A tyrosine on one helix of the target lay against every binding loop of the starting nanobody, at the heart of a mostly helical site. The target was an RNA-binding protein from Marinifilaceae, or possibly one domain of it.

Target sequence: MRRSNTKKIDELIRQVLKENNLDGRLKEYELVNSWEKVIGKSVANATTEIYIRNRKLFVKVRSSVIRNELIMIREGLIRALNREAQANIIDDIVVR

Starting nanobody: QVQLVESGGGLVQPGGSLRLSCAASGFTIKYYIMAWFRQAPGKEREGVSWLFNIPSAATYVDSVKDRFTISRHNANNTVYLQMNMLKPEDTAIYYCAAIRVRSGGSDTTFNVYWGQGTQVTVSS

Folding the sequences together gives this model.
């Protein structure tokens, strides 16, 4: 279907997000959607928990080697993820 | 090569149950909003159930609430829709969807990846 069907699906998604008090978090969704692209499939598969709270991205990974790698590149990750979201969403990453 | 493949549809009597599966490849479902939509013949596609990832939460259209349950199993990259107490009005093609949030677009803020659909027919 053409433009009108696309707008209908988008409106439906926006309405559901609003009804669940999530419409103010669209940039956070965009940032988390980009995790696999930014970090790669191997680390994404090892990621067991990811969420944003108080402008911090909390990430839990299955491997201590991966955790140490993430800690070492933290500043670059913050910039890359915010760039993908086109906004300054996070100012820190907490790796567990 | 993003792909969503639904299965588990079929013919069932009113009051019966079905479990739909949606296997994803080419991406990891836990990073997206996952959803089930349905489309009855001659009708527009409508949302049925949603599984948000941040925070993890499920919601449903009123007509299926307390009868349908959406879930995901991240280890096998699969989303499920458990459908109980099925009614003839539940007859439709059911589509799995993965929703990527994109900001700043003029016509859309979302990319929706669709599966091929699976037919559910509830008939007495």
């Amino acid at each position: 279907m053409r433009r009108s069907n696309t707008k209908k699906i988008d409106e439906l998604i926006r309405q559901v997000l609003k009804e669940n008090n999530l419409d103010g978090r669209l940039k956070e969704y965009e940032l988390v959607n980009s995790w696999e692209k930014v970090i790669g499939k191997s680390v994404a598969n090892a990621t067991t928990e990811i969420y944003i709270r108080n402008r911090k991205l909390f990430v839990k990974v299955r491997s201590s080697v991966i955790r140490n790698e993430l800690i070492m590149i933290r500043e670059g990750l913050i910039r890359a993820l915010n760039r993908e979201a086109q906004a300054n969403i996070i100012d820190d990453i907490v790796v567990r | 090569q993003v792909q969503l493949v639904e299965s588990g549809g079929g013919l069932v009597q009113p009051g019966g149950s079905l479990r739909l599966s949606c296997a994803a490849s080419g991406f990891t479902i836990k990073y997206y909003i996952m959803a089930w939509f349905r489309q009855a013949p001659g009708k527009e596609r409508e949302g049925v159930s949603w599984l948000f990832n941040i925070p993890s939460a499920a919601t449903y259209v009123d007509s299926v609430k307390d009868r349908f349950t959406i879930s995901r199993h991240n280890a096998n990259n699969t989303v499920y829709l458990q459908m109980n107490m099925l009614k003839p009005e539940d007859t439709a093609i059911y589509y799995c969807a993965a929703i990527r949030v994109r900001s700043g677009g003029s016509d859309t803020t979302f990319n929706v990846y669709w599966g091929q659909g699976t037919q559910v027919t509830v008939s007495s």

Nothing was measured: all structures and outcomes came from computational prediction. Numbering runs sequentially along each chain rather than following an antibody scheme. That tyrosine was target Y29, and the loops were the binder's CDR1, CDR2 and CDR3. Each variant was made by mutating the incumbent, the best binder so far, and was compared with it.

## Variant 1: Y32L

With Y32L in CDR1, the binder was predicted to bind far less well than the incumbent. The tyrosine had rested against target N33, which leucine only grazed. Binder Y31 and R100 also lost contacts with that asparagine, suggesting that the ring helped position its neighbours.

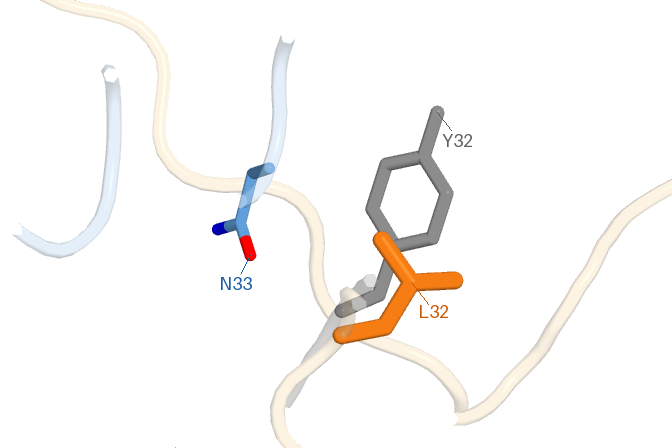
Y32L beside target N33, with the old side chain in gray, the new one in orange and target residues in blue. In every panel, a dashed line is a polar contact in that particular model; the text goes by what most predictions agree on, which may be fewer bonds.

## Variant 2: S56G, G104R and T108I

For S56G in CDR2 with G104R and T108I in CDR3, the predicted change in binding was an increase. Positions 56 and 104 had no stable target contact before or after. Binder T108 had only brushed target R14, whereas isoleucine hydrogen-bonded to it through the backbone and lay against target L26 and K27. This added nonpolar contact plausibly helped, though no mutation was tested alone. All three were carried forward.

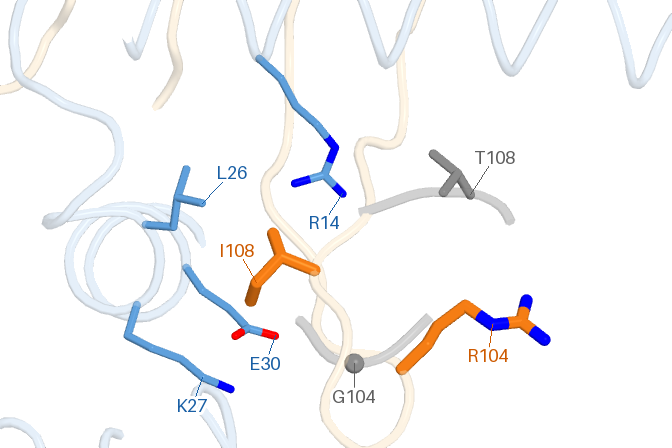
T108I and G104R with target R14, L26, K27 and E30, the old binder laid onto the new pose.

## Variant 3: F52V and G105R

The binder carrying F52V in CDR2 and G105R in CDR3 fell far below the incumbent in predicted binding. Binder F52 had covered target V16, L17, N20 and L22, a largely hydrophobic patch, while the smaller valine merely skimmed target Y29. Arginine at 105 found no lasting partner. Uncovering the patch was the likelier cause, but the mutations were not separated.

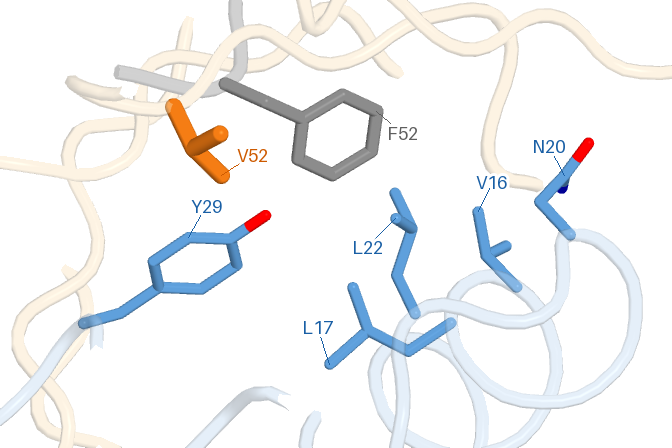
F52V with target V16, L17, N20, L22 and Y29.

## Variant 4: Y31Q and I99E

With Y31Q in CDR1 and I99E in CDR3 included, predicted binding dropped sharply. Binder Y31 had nestled against target W35, A44 and I50, and binder I99 against target I13. The variant could not be placed reliably, so its contacts were unknown. Both mutations put polar groups at nonpolar contacts, and either might have been costly.

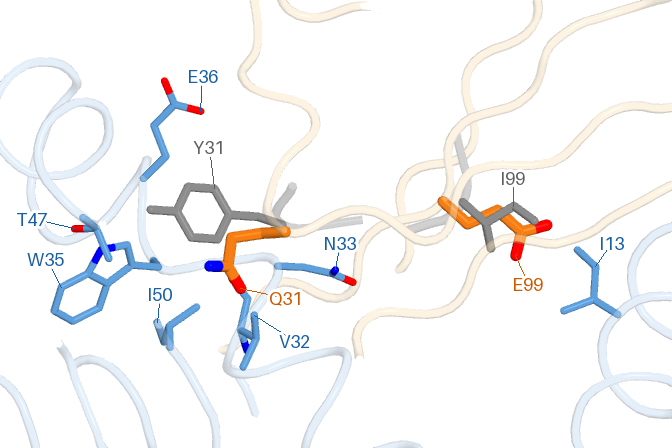
Y31Q and I99E laid onto the earlier design's pose, with target I13, V32, N33, W35, E36, T47 and I50.

## Variant 5: T28N

For T28N in CDR1, computed binding was essentially unchanged. Like threonine, asparagine hydrogen-bonded to target E36 through both backbone and side chain, and it also reached target N45. An extra hydrogen bond can be worth little when water would satisfy the same groups. The incumbent kept T28.

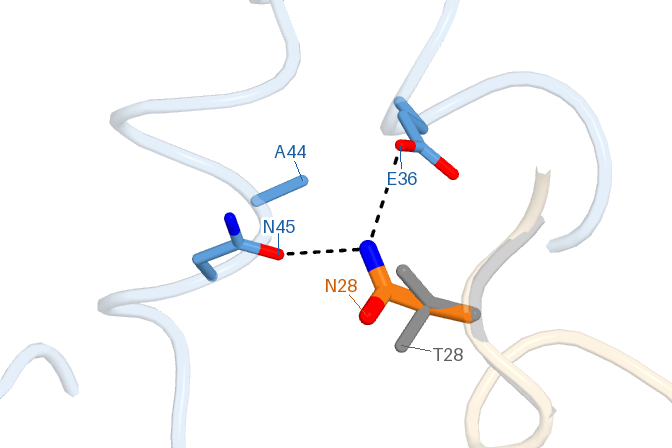
T28N with target E36, A44 and N45.

## Variant 6: K30T, F52T and T59L

The binder carrying K30T in CDR1 with F52T and T59L in CDR2 was predicted to underperform the incumbent. Threonine at 30 kept the hydrogen bond to the backbone of target T47 and added packing along target T47, T48 and E49. Position 59 stayed against target N20, but threonine at 52 largely vacated the hydrophobic patch. The pose shifted, and binder T28 and Y31 lost contacts. The new packing apparently did not offset these losses.

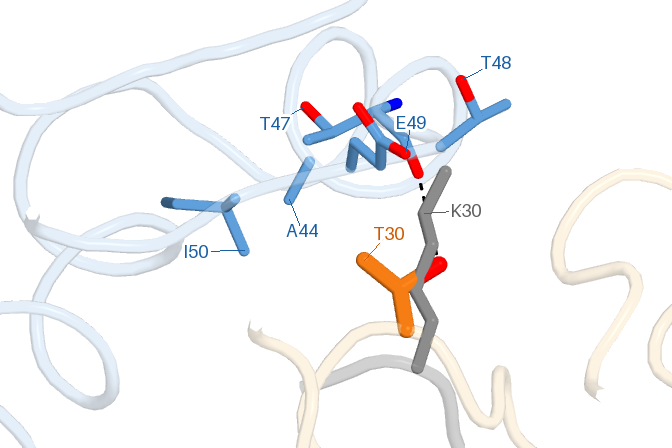
K30T with target A44, T47, T48, E49 and I50.

## Variant 7: A57L

With A57L in CDR2, the binder was expected to bind better than the incumbent. Alanine had made no consistent target contact. Leucine reached target N20, taking over a contact from binder F52, so its extra length may have helped fill the edge of that patch. The mutation was carried forward.

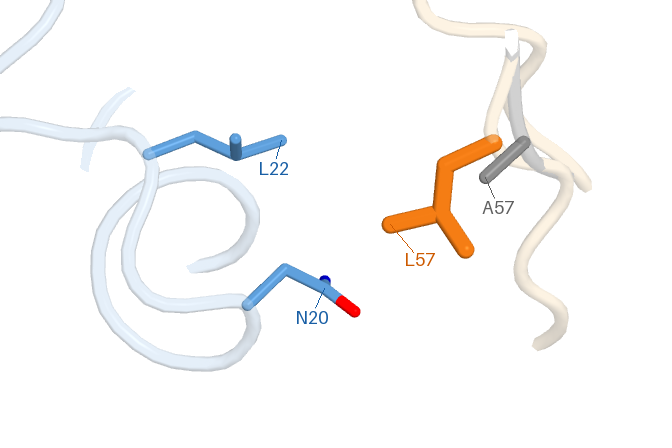
A57L with target N20 and L22.

## Variant 8: Y31P and G105L

For Y31P in CDR1 with G105L in CDR3, the predicted change was a large decrease in binding. No dependable pose emerged. Proline removed the ring that had met target W35, A44 and I50, and it lacks the backbone NH that other residues can donate. Binder G105 had scarcely met target Q86, so position 31 was the stronger suspect, although glycine can matter for loop shape.

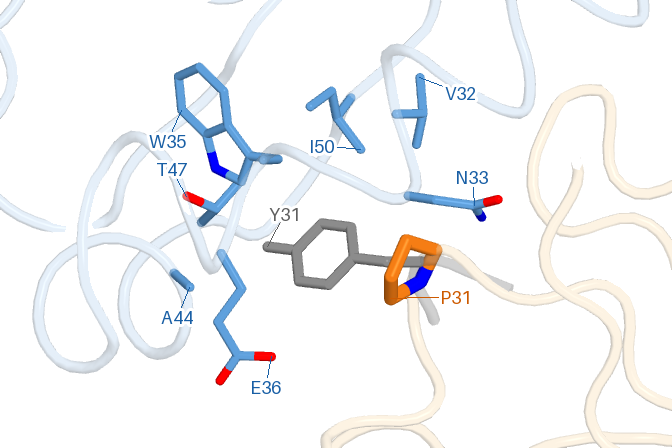
Y31P laid onto the earlier design's pose, with target V32, N33, W35, E36, A44, T47 and I50.

## Variant 9: I33Q, I54V and F110W

The binder carrying I33Q in CDR1, I54V in CDR2 and F110W in CDR3 was modelled as binding far more weakly. Both isoleucines had pressed on target Y29, and binder F110 had sat among target D10, I13, R14, L17 and L26. The variant's position was too uncertain to read contacts from. Added polarity at 33, lost bulk at 54 or crowding at 110 could each have contributed.

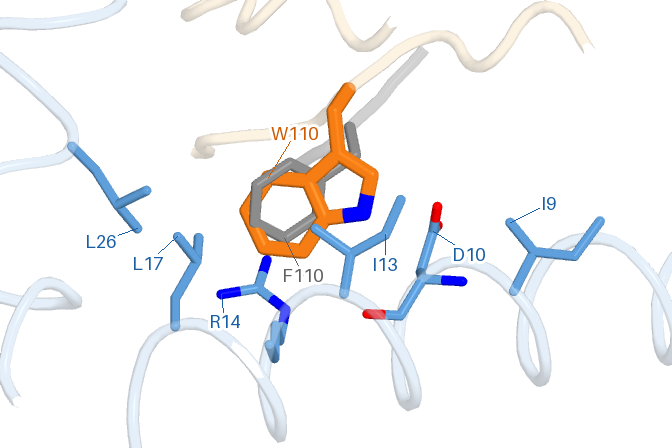
F110W with target I9, D10, I13, R14, L17 and L26.

## Variant 10: Y32N

With Y32N in CDR1, predicted binding fell well short of the incumbent's, a large loss. Asparagine hardly reached target N33, where tyrosine had packed, and a new hydrogen bond from binder R100 to that residue's backbone did not compensate. Since both nonpolar and polar replacements had fared badly, the ring's size and shape seemed to matter.

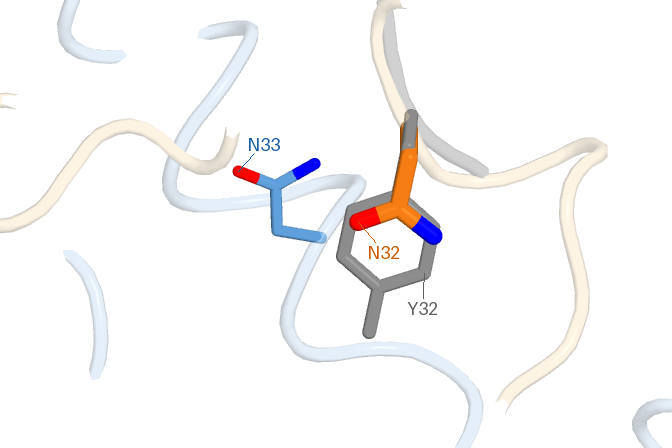
Y32N beside target N33.

## Variant 11: Y31F and N111D

For Y31F in CDR1 with N111D in CDR3, computed binding increased. Phenylalanine gave up tyrosine's hydrogen bond to the backbone of target A44. It kept the backbone bond to target N33 and the packing on target W35, A44 and I50, while adding target V32, E36 and T47. Without the hydroxyl, the ring may have seated more snugly. Position 111 made no stable contact in either form, though its new charge could have contributed. Both mutations were carried forward.

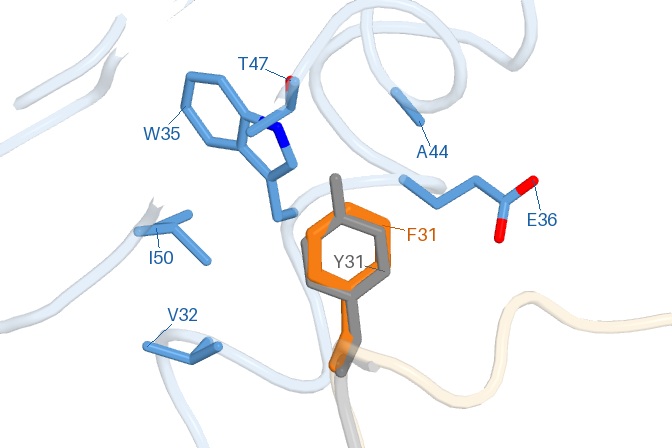
Y31F with target V32, W35, E36, A44, T47 and I50.

## Variant 12: L57E

The binder carrying L57E in CDR2 roughly matched the incumbent in predicted binding. Glutamate lost leucine's contact with target N20, and binder F52 resumed it. That contact alone therefore could not explain why leucine had improved on alanine. The incumbent kept L57.

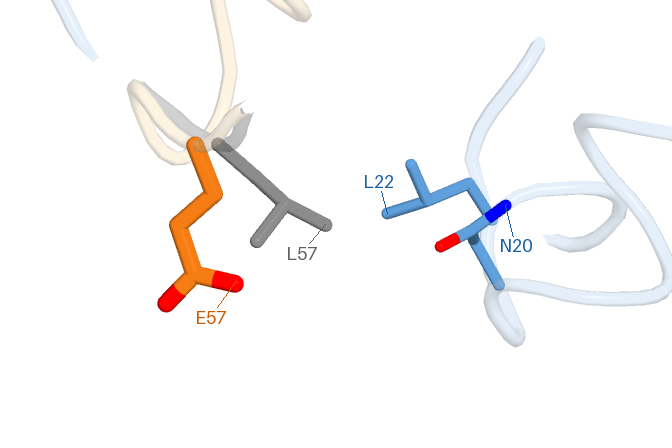
L57E with target N20 and L22.

## Variant 13: R100L and F110R

With R100L and F110R in CDR3, the binder was expected to bind much more weakly. Leucine at 100 retained little of arginine's contact with target N33. Arginine at 110 formed a salt bridge with target D10 but abandoned target I13, R14, L17 and L26, and binder I108 lost its backbone bond to target R14. The charge pair was probably a poor trade for hydrophobic burial, though R100L may have shared the cost.

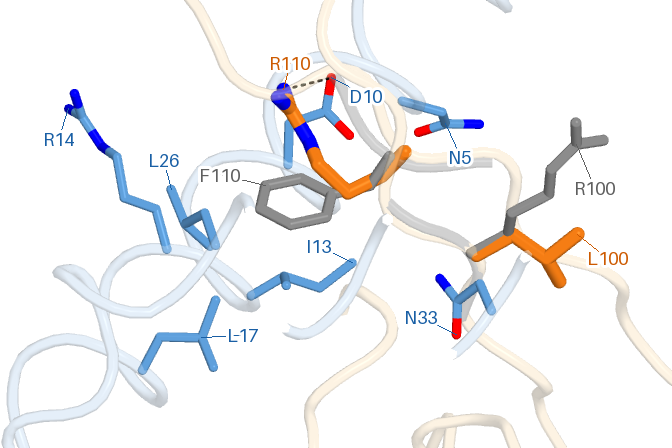
F110R and R100L with target N5, D10, I13, R14, L17, L26 and N33.

## Variant 14: F31Y, V101I and S103G

For F31Y in CDR1 with V101I and S103G in CDR3, predicted binding decreased steeply. The restored tyrosine hydrogen-bonded to target W35 and A44 but lacked the backbone bond to target N33. Isoleucine at 101 kept only target Y29, losing valine's contacts with target L26, E30 and N33. Glycine at 103 lost serine's hydrogen bonds to target K27 and E30. Because earlier incumbents had accommodated Y31, the CDR3 mutations probably accounted for much of the drop.

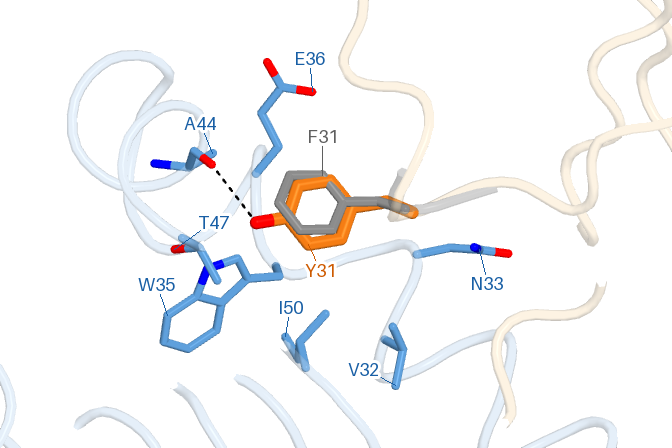
F31Y with target V32, N33, W35, E36, A44, T47 and I50.

## Variant 15: T28H, Y32L and W50S

The binder carrying T28H and Y32L in CDR1 and W50S in CDR2 trailed the incumbent by a wide margin in predicted binding. Histidine hydrogen-bonded to target E36 and N45 but lost the backbone bond to the glutamate. Serine withdrew almost entirely from target I13 and V16, which tryptophan had covered. Leucine at 32 did pack on target N33 this time, but Y32L had been costly alone, so the loss could not be assigned to W50S.

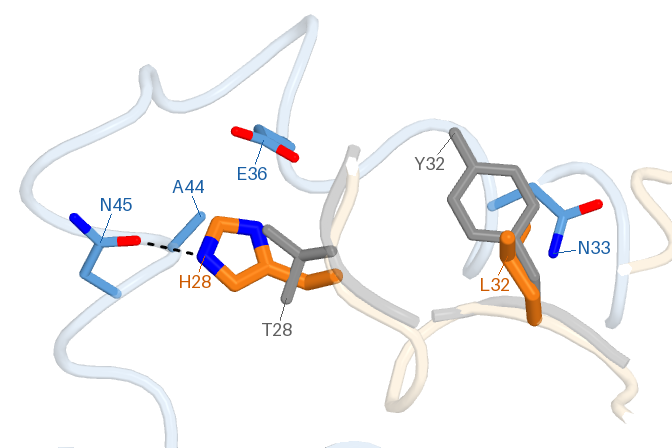
T28H and Y32L with target N33, E36, A44 and N45.

## Variant 16: I54G

With I54G in CDR2, the binder was predicted to bind far worse than the incumbent. Isoleucine had packed against target Y29 and V32, with a backbone hydrogen bond to the tyrosine. Glycine lost all of this and only grazed target Y51, while binder T28 and F31 also shed contacts. The branched side chain probably both filled space and steadied the loop.

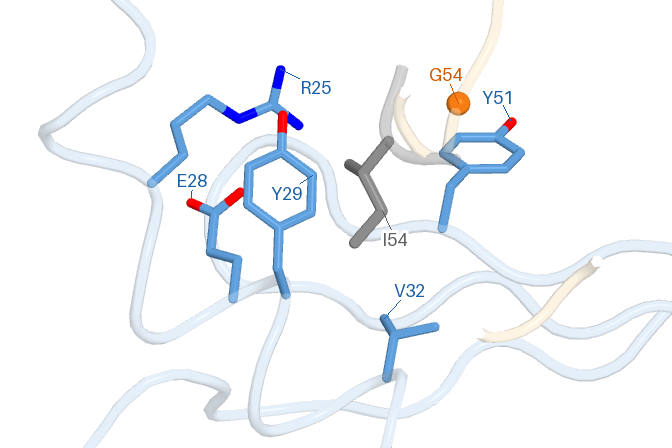
I54G with target R25, E28, Y29, V32 and Y51.

## Variant 17: F52S and F110V

For F52S in CDR2 with F110V in CDR3, the computed change in binding was a large decrease. The phenylalanines had covered adjoining hydrophobic surfaces that met at target L17. With both rings gone, no trustworthy pose was found. Lost burial was a reasonable explanation, though each mutation's share was unknown.

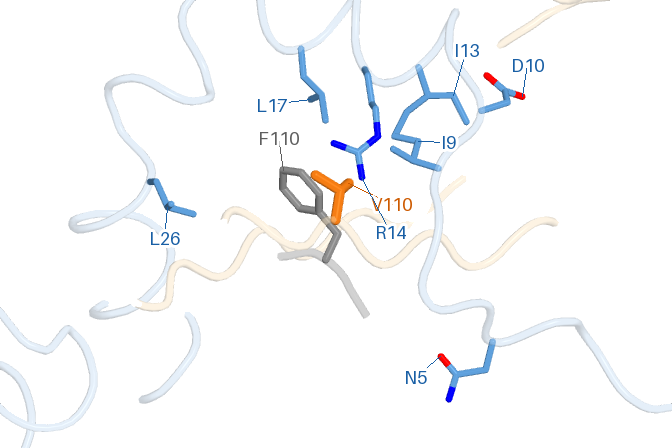
F110V with target N5, I9, D10, I13, R14, L17 and L26.

## The resulting design

The best design overall was variant 11, which carried Y31F, S56G, A57L, G104R, T108I and N111D. It had a confidently modelled interface and was predicted to bind far better than the starting nanobody.

Final sequence: QVQLVESGGGLVQPGGSLRLSCAASGFTIKFYIMAWFRQAPGKEREGVSWLFNIPGLATYVDSVKDRFTISRHNANNTVYLQMNMLKPEDTAIYYCAAIRVRSRGSDITFDVYWGQGTQVTVSS

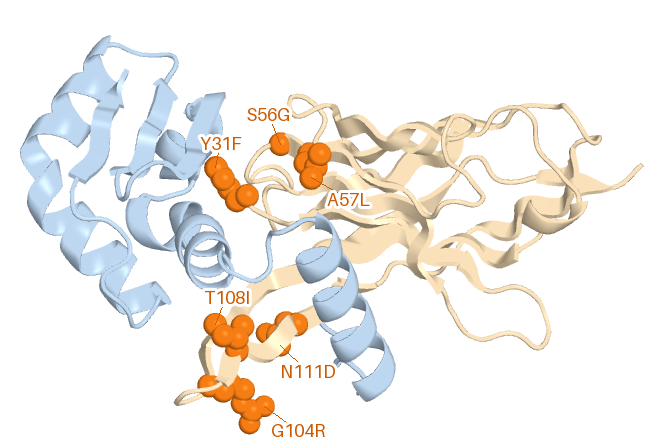
The whole final complex, with the target in pale blue, the binder in pale orange and side chains that differ from the start as orange spheres.

The predictions favored large nonpolar side chains on the target's hydrophobic surfaces. The most direct evidence supported binder I54 against target Y29 and V32, and binder Y32 beside target N33. Evidence from combined mutations supported an aromatic ring at binder 31, preferably phenylalanine, near target W35, A44 and I50. It also supported binder W50, F52 and F110 over the surface formed by target I13, V16, L17, L22 and L26.

In CDR3, the better models had I108 against target L26 and K27, V101 fitted beside target Y29, and S103 hydrogen-bonded to target K27 and E30. Other positions allowed more choice: threonine or asparagine at binder 28 facing target E36, and leucine or glutamate at binder 57. The predictions argued against shrinking the rings, stripping the side chain from position 54, or giving up nonpolar packing for a salt bridge.